# Mutating an antibody Fv against a Bacteroidota ABM domain protein

The target was an ABM domain-containing protein from Bacteroidota. Its site was mostly helical, mixing hydrophobic and charged side chains, with a short stretch of strand at one edge.

Target sequence: MYTHIVSFKVKEGEGITFVELQKFEELTEAKPAGLDHFHIFKDRNEKNRYFLVEYWNSKEDKDRVESSKEHHLFHEHRKLIIDQKYETYECDVII

Starting Fv: VH: QVQLQQSGAELARPGASVKLSCKATGYTYKNFVIQWVKQRPGQGMEWIGAIHVKFGEKRYTQKFKGKATLTADKSSSTAFMQLRSLASEDSAVYYCARFDPLSDTEFYSYWGQGTTLTVSS VL: QAVVTQESALTTSPGETVTLTCRSSTGAITTGNQVNWVQEKPDHLFTGLIGGVSNTMPGVPARFSGSLIGDKAALTITGAQTEDEAIYFCALNGAEYYVFGGGTKLTVL

Predicted complex (target, then binder):
Amino acid sequence: MYTHIVSFKVKEGEGITFVELQKFEELTEAKPAGLDHFHIFKDRNEKNRYFLVEYWNSKEDKDRVESSKEHHLFHEHRKLIIDQKYETYECDVII
Amino acid sequence: QVQLQQSGAELARPGASVKLSCKATGYTYKNFVIQWVKQRPGQGMEWIGAIHVKFGEKRYTQKFKGKATLTADKSSSTAFMQLRSLASEDSAVYYCARFDPLSDTEFYSYWGQGTTLTVSS
Amino acid sequence: QAVVTQESALTTSPGETVTLTCRSSTGAITTGNQVNWVQEKPDHLFTGLIGGVSNTMPGVPARFSGSLIGDKAALTITGAQTEDEAIYFCALNGAEYYVFGGGTKLTVL
């Protein structure tokens, strides 16, 4: 199972908007296309820090979603409510 | 208290277009997703698609691509669905419904009262 | 392409326990399918009963409960009442966005 992990710094006051927009993309595009499940975490310590963990059936499924016009538009809209700086990790599940 | 108020019944001729509306009131949150569902007697329920009212992001089931166009007016908190090239199989009750944006594991359902579309020649 | 299957009709009596089921053609239903149960009464009156498999919507009577039973999702009405006569749909997120079952007509006699 292919895992995608992303750290976001969300703009002040945009936390609810971020969660809603991210959840829309995950449920209406990613899940139908091969996302198995996901979690959104809010850091307990750093204000406006969020983490997304996605578990994909395959890297190929994720790459297909990422190339879609719908996903591109989602990214453009998400950029309006996050800082441009974030960290990304691509992992395999070992246990 | 969340309410989804839909536009009134429509009578149309084959080949025409119609635009249905769904106004959200009573929300405590400014951002939300509206989904659309078609119901025909004996045909069950069909999910048409969804729109994010703030950003205008939209998703469609393959069957309704080219048939339905979802739009939104964020200033009035209103979602719209245009149906084109109407035919008798488009006669149905159309509902709007809302996702709960704050549930991480649940899909909550708040339903509009439905709009009846009759396509007759 | 997923097909969601429900009993077409069930008959029960006031006070009885009845269980409606929902099955997916693509495999076992899990919590990840985010199963919802919706009640339709006459004049197109839709009420959301259950979301996320087992979470009861606010204001829904306690006699309604949702669960997973084997590979299926289930809606159980414990102590059915005459006003429970309705059509019940399950819906789930699957290979297409949201797929509804065909609906179960529940008769309470």

Binder residues are labelled HC (heavy chain) or LC (light chain) and numbered sequentially along each chain; residues with neither label are the target's. All structures and binding outcomes here were predicted, not measured.

At the start, the HC loops covered target Thr17, Leu21, Phe24 and His77, while the LC loops met Leu27, Thr28, Lys31 and Pro32. Each candidate was made from the best design so far, the incumbent.

## CDR-H2 and the CDR3 loops

With HC A50G + HC F55I + LC Y97Q, binding was expected to decrease relative to the incumbent. HC position 50 only grazed Phe24 either way, and HC Ile55 kept the phenylalanine's partners, Thr17, Leu21 and His77. LC Gln97 lost the tyrosine's packing on Thr28 and Pro32, and the LC Gly32 backbone hydrogen bond to Lys31 disappeared. Losing the aromatic rings plausibly hurt, but the mutations were not separated.

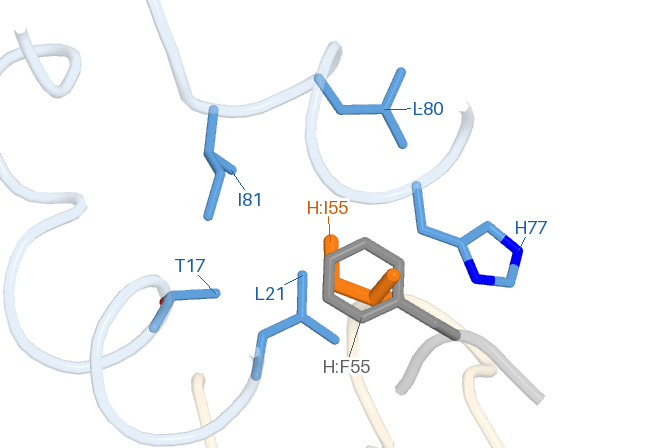
HC F55I near target Thr17, Leu21 and His77, with the old side chain gray, the new one orange and the target blue. In every panel, a dashed line is a polar contact in that particular model; the discussion ignores those that don't recur across predictions.

The LC A95G candidate fell far short of the incumbent in predicted binding. LC Ala95 had only brushed Pro32, and the mutant could not be placed reliably. So light a contact does not explain the drop, though glycine may have loosened the loop.

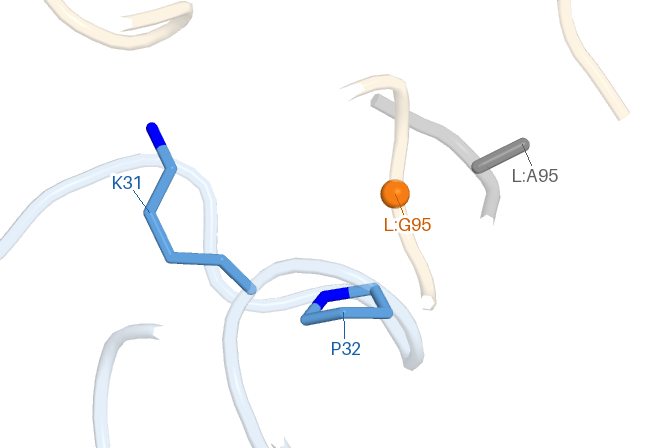
LC A95G, laid onto the earlier pose, beside target Lys31 and Pro32.

HC D100N was predicted to weaken binding greatly. HC Asp100 had made a backbone hydrogen bond to Lys23, and asparagine gave no dependable pose. Since asparagine offers the same backbone, the likelier loss was the negative charge near that lysine.

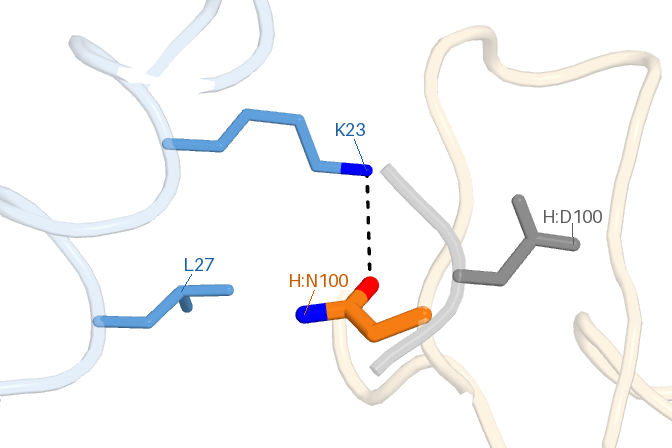
HC D100N with target Lys23 and Leu27.

For HC R59K, the expected binding was weaker than the incumbent's. HC Arg59 had lain against Phe24, Thr28 and Glu70 and formed salt bridges with Glu25 and Glu29; the mutant's placement was uncertain. Lysine keeps the charge, suggesting that arginine's reach and broad guanidinium group mattered.

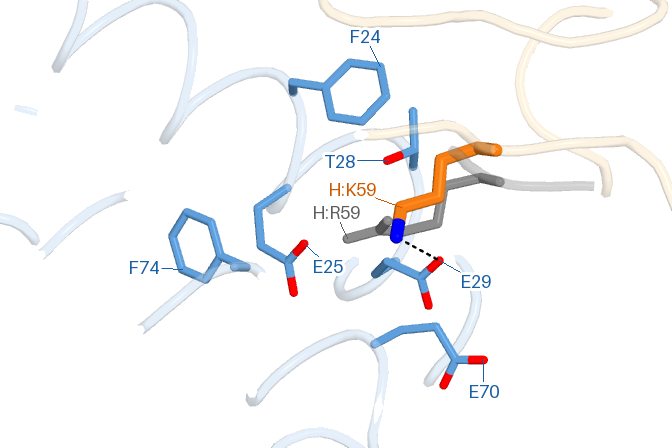
HC R59K among target Phe24, Glu25, Thr28 and Glu29.

Swapping in HC Y29F + LC G94F + LC A95Y left a weaker predicted binder. HC Tyr29 had no lasting target contact, while LC Gly94 and LC Ala95 skimmed the surface around Pro32. No reliable complex emerged. The new rings may have crowded CDR-L3, though no single mutation could be blamed.

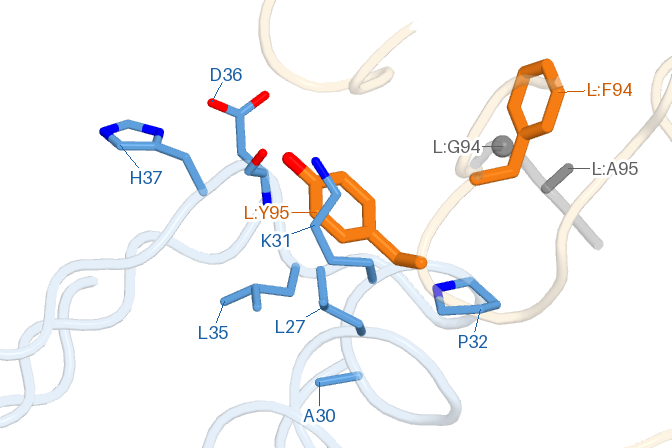
LC G94F + LC A95Y, laid onto the earlier pose, near target Lys31, Pro32 and Asp36.

## The light chain around Lys31

Once LC Q34Y was introduced, binding was expected to increase, and this candidate became the incumbent. LC Gln34 had scarcely reached Leu27. The tyrosine packed against Leu27, Lys31 and Phe38 and hydrogen-bonded to the Phe38 backbone. A ring tipped with a hydroxyl appeared to suit this spot, where nonpolar surface adjoined an available backbone group.

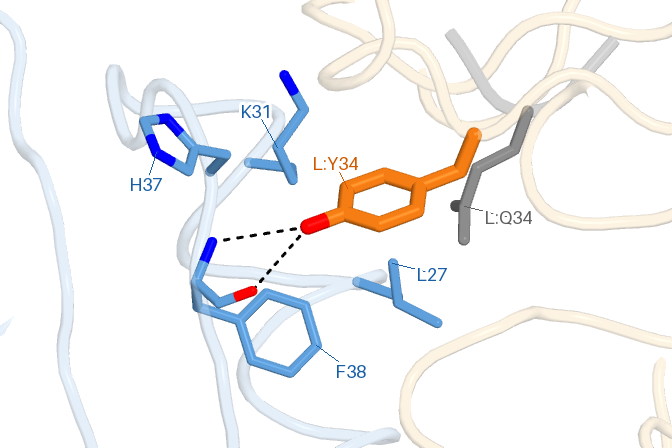
LC Q34Y with target Leu27, Lys31 and Phe38.

On this background, LC A95G underperformed the incumbent in modelled binding. Glycine grazed Lys31 and Pro32, much as alanine had grazed Pro32, but the HC Val33 backbone hydrogen bond to Glu20 was lost. Both glycine results were consistent with alanine supporting the loop's shape.

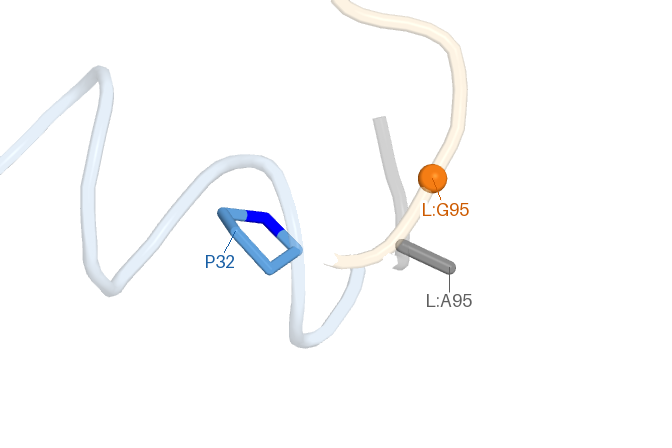
LC A95G beside target Pro32.

## The heavy chain along Thr17 to Phe24

HC F55I alone weakened predicted binding. Isoleucine still met Thr17, Leu21 and His77, but despite gains elsewhere, HC Phe32 and HC Val33 lost their backbone hydrogen bonds to Glu20. A branched side chain may have seated the loops differently from a flat ring.

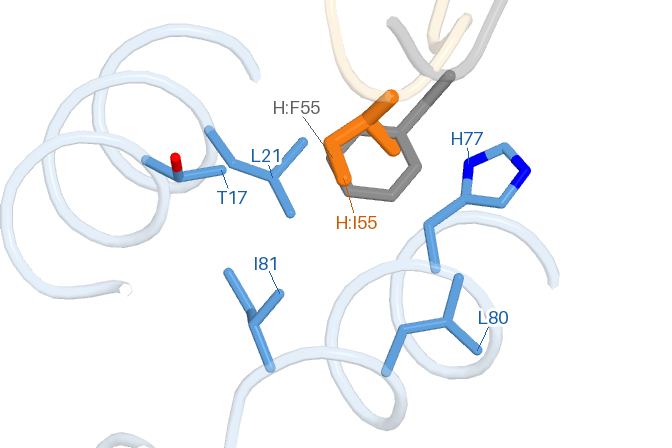
HC F55I among target Thr17, Leu21, His77 and Leu80.

For HC N31S, binding was expected to be stronger than the incumbent's, and the mutation was kept alongside LC Q34Y. Serine stayed against Thr17 without the asparagine's hydrogen bond, while HC Phe107 gained packing on Lys23. The smaller residue perhaps let neighboring loops settle better; its own contacts did not explain the gain.

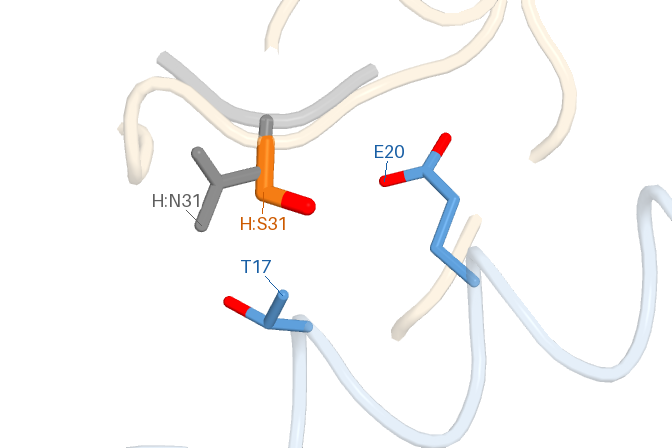
HC N31S with target Thr17 and Glu20.

Swapping in HC A50Q gave a far weaker binder in the prediction. HC Ala50 had sat just within reach of Phe24, and glutamine yielded no trustworthy pose. There was probably too little room for a longer, polar side chain.

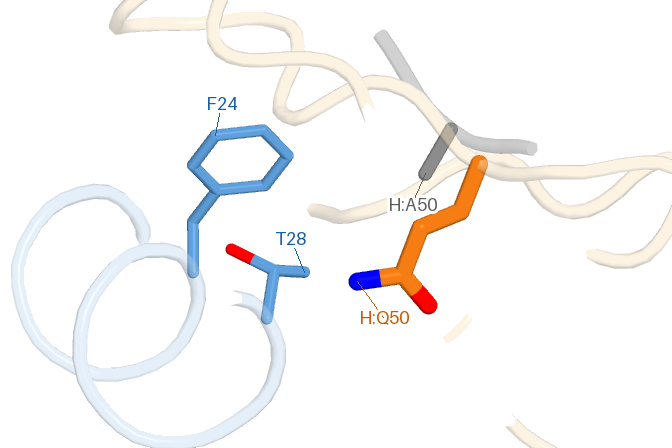
HC A50Q, laid onto the earlier pose, near target Phe24 and Thr28.

## The strand edge and the central helix

With LC Y34M, binding was expected to fall below the incumbent's. Methionine held none of the tyrosine's contacts with Leu27, Lys31 or Phe38, and HC Phe107 came away from Lys23 and Leu27. Together with the original glutamine, this suggested that a flexible chain, polar or not, could not stand in for the ring and hydroxyl.

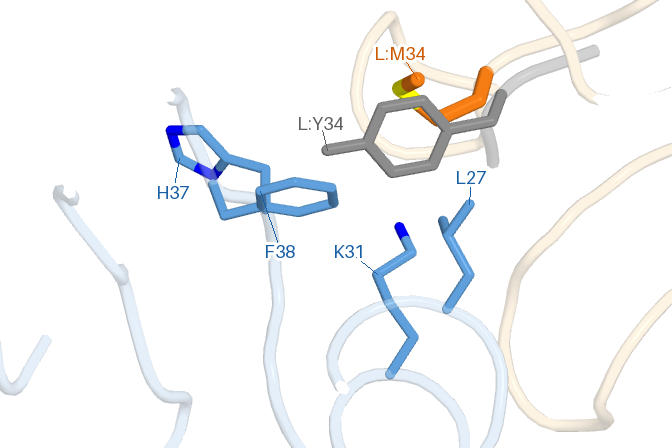
LC Y34M with target Leu27, Lys31 and Phe38.

The HC I51V candidate trailed the incumbent in computed binding. Both side chains made only glancing contact with Phe24, though HC Phe107 lost its packing on Lys23. The effect was presumably indirect, perhaps through support of CDR-H2.

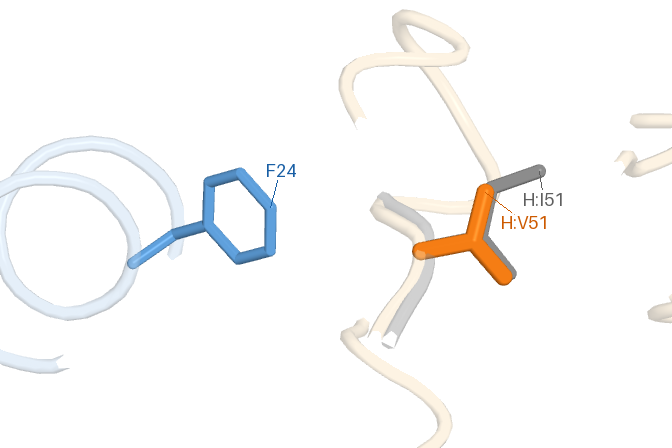
HC I51V beside target Phe24.

HC V33Y + HC R59Y + LC A95Y sharply weakened predicted binding. HC Val33 had engaged Glu20 and Phe24, HC Arg59 had rested on Thr28, and LC Ala95 had brushed Pro32. The mutant could not be positioned with confidence. Added bulk or the lost charge could each have been responsible.

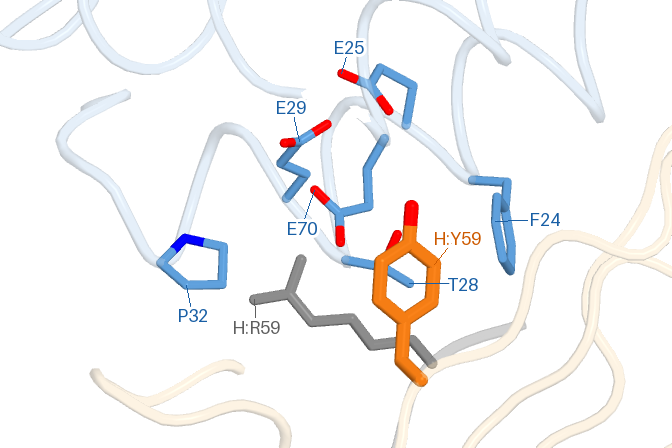
HC R59Y, laid onto the earlier pose, near target Glu25, Thr28 and Glu29.

For HC Y29P, expected binding was about on par with the incumbent's, and the mutation was not kept. Proline gave up the tyrosine's packing on Ile16, and HC Phe107 again left Lys23. Neither contact therefore looked essential.

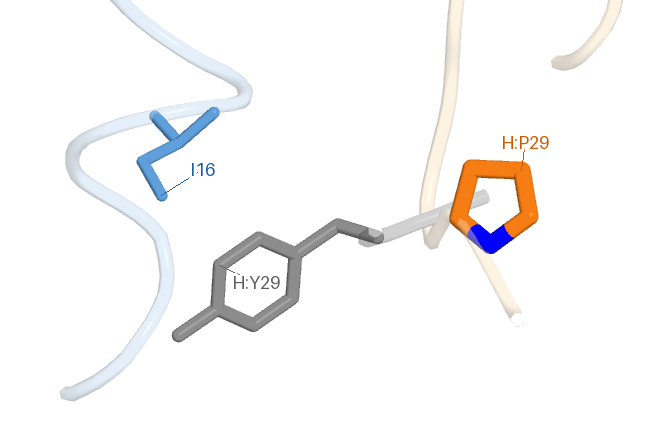
HC Y29P beside target Ile16.

Swapping in HC V33I + HC P101V + LC Y97T left a much weaker predicted binder. HC Ile33 kept Phe24 but lost Glu20, HC Val101 traded packing on Glu20 for a faint touch on Lys23, and LC Thr97 no longer lay against Thr28. LC Tyr34 also lost its hydrogen bond to Phe38. The losses spanned both chains and could not be assigned to one mutation.

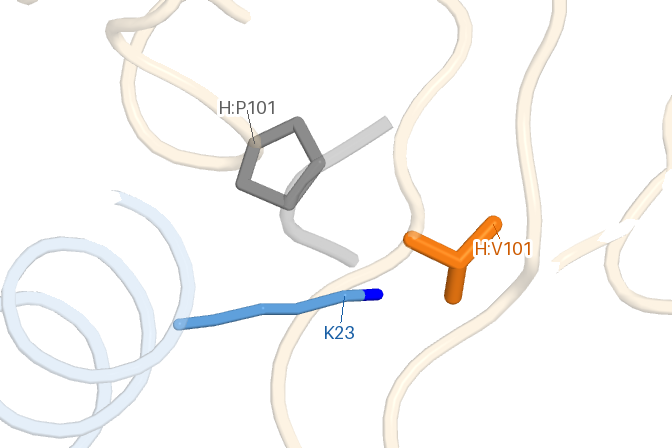
HC P101V near target Lys23, with the old binder laid onto the new pose.

Once HC R59P was introduced, binding was expected to drop steeply. Arginine had packed against Thr28, and proline produced no convincing pose. Besides removing reach and charge, proline lacks a backbone NH and may have distorted the local fold.

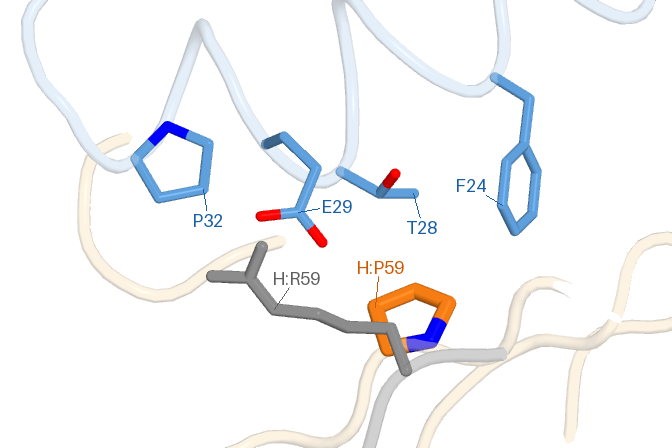
HC R59P with target Phe24, Thr28 and Glu29.

## CDR-H1 and CDR-H2 around Glu20

The HC F32E candidate underperformed the incumbent in predicted binding. A hydrogen bond to Thr17 replaced the backbone bond to Glu20, and other HC residues lost packing on Ile16, Glu20 and Lys23. Repulsion between the new carboxylate and Glu20 was a plausible cause.

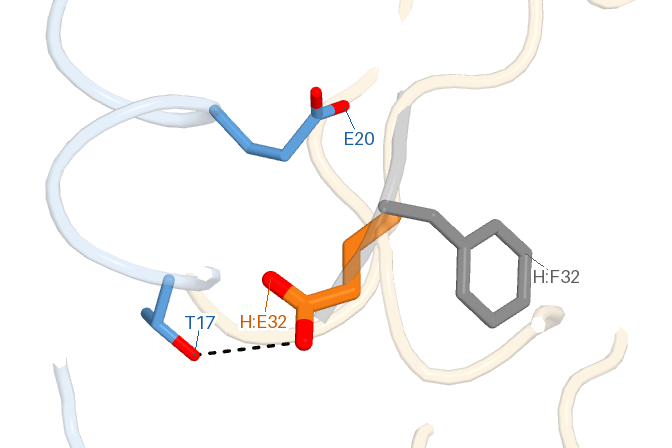
HC F32E with target Thr17 and Glu20.

HC Y29F + HC F32Y + HC H52F strengthened predicted binding and was carried forward. HC Phe29 let go of Ile16, while HC Tyr32 packed against Ile16 and Glu20 in place of the earlier backbone bond. Where histidine had met only Leu21, HC Phe52 covered Thr17, Glu20, Leu21 and Phe24. Hydrogen bonds also appeared from HC Ser31 to Thr17 and from HC Arg59 to Thr28. Broader aromatic coverage of the helix may have helped, but the credit belonged to the set.

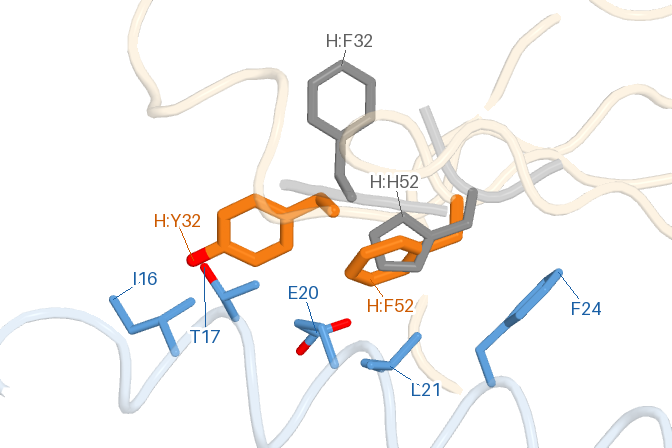
HC H52F + HC F32Y with target Ile16, Thr17, Glu20, Leu21 and Phe24.

## The whole interface

The best design carried LC Q34Y + HC Y29F + HC N31S + HC F32Y + HC H52F. It was predicted to bind far better than the start, with moderate confidence in the modelled interface.

Final Fv: VH: QVQLQQSGAELARPGASVKLSCKATGYTFKSYVIQWVKQRPGQGMEWIGAIFVKFGEKRYTQKFKGKATLTADKSSSTAFMQLRSLASEDSAVYYCARFDPLSDTEFYSYWGQGTTLTVSS VL: QAVVTQESALTTSPGETVTLTCRSSTGAITTGNYVNWVQEKPDHLFTGLIGGVSNTMPGVPARFSGSLIGDKAALTITGAQTEDEAIYFCALNGAEYYVFGGGTKLTVL

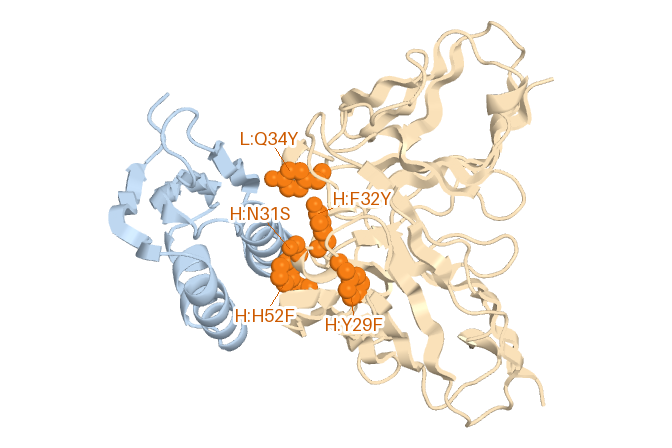
The final complex, with the target pale blue, the binder pale orange and side chains that differ from the start as orange spheres.

The predictions favored aromatic side chains across the target's nonpolar surface. The clearest cases were LC Tyr34, reaching Leu27, Lys31 and the Phe38 backbone, and HC Phe55, against Leu21 and His77. HC Tyr32, HC Phe52 and LC Tyr97 fitted the same picture, though they were tested only in combinations. A small serine was preferred at HC position 31, beside Thr17. Complementary charges were also favored: HC Arg59 facing Glu25 and Glu29, and HC Asp100 facing Lys23.

The predictions argued against replacing either charged residue, even conservatively. They also disfavored glutamate at HC position 32, a long polar side chain at HC 50, shortening HC Ile51, and glycine at LC 95.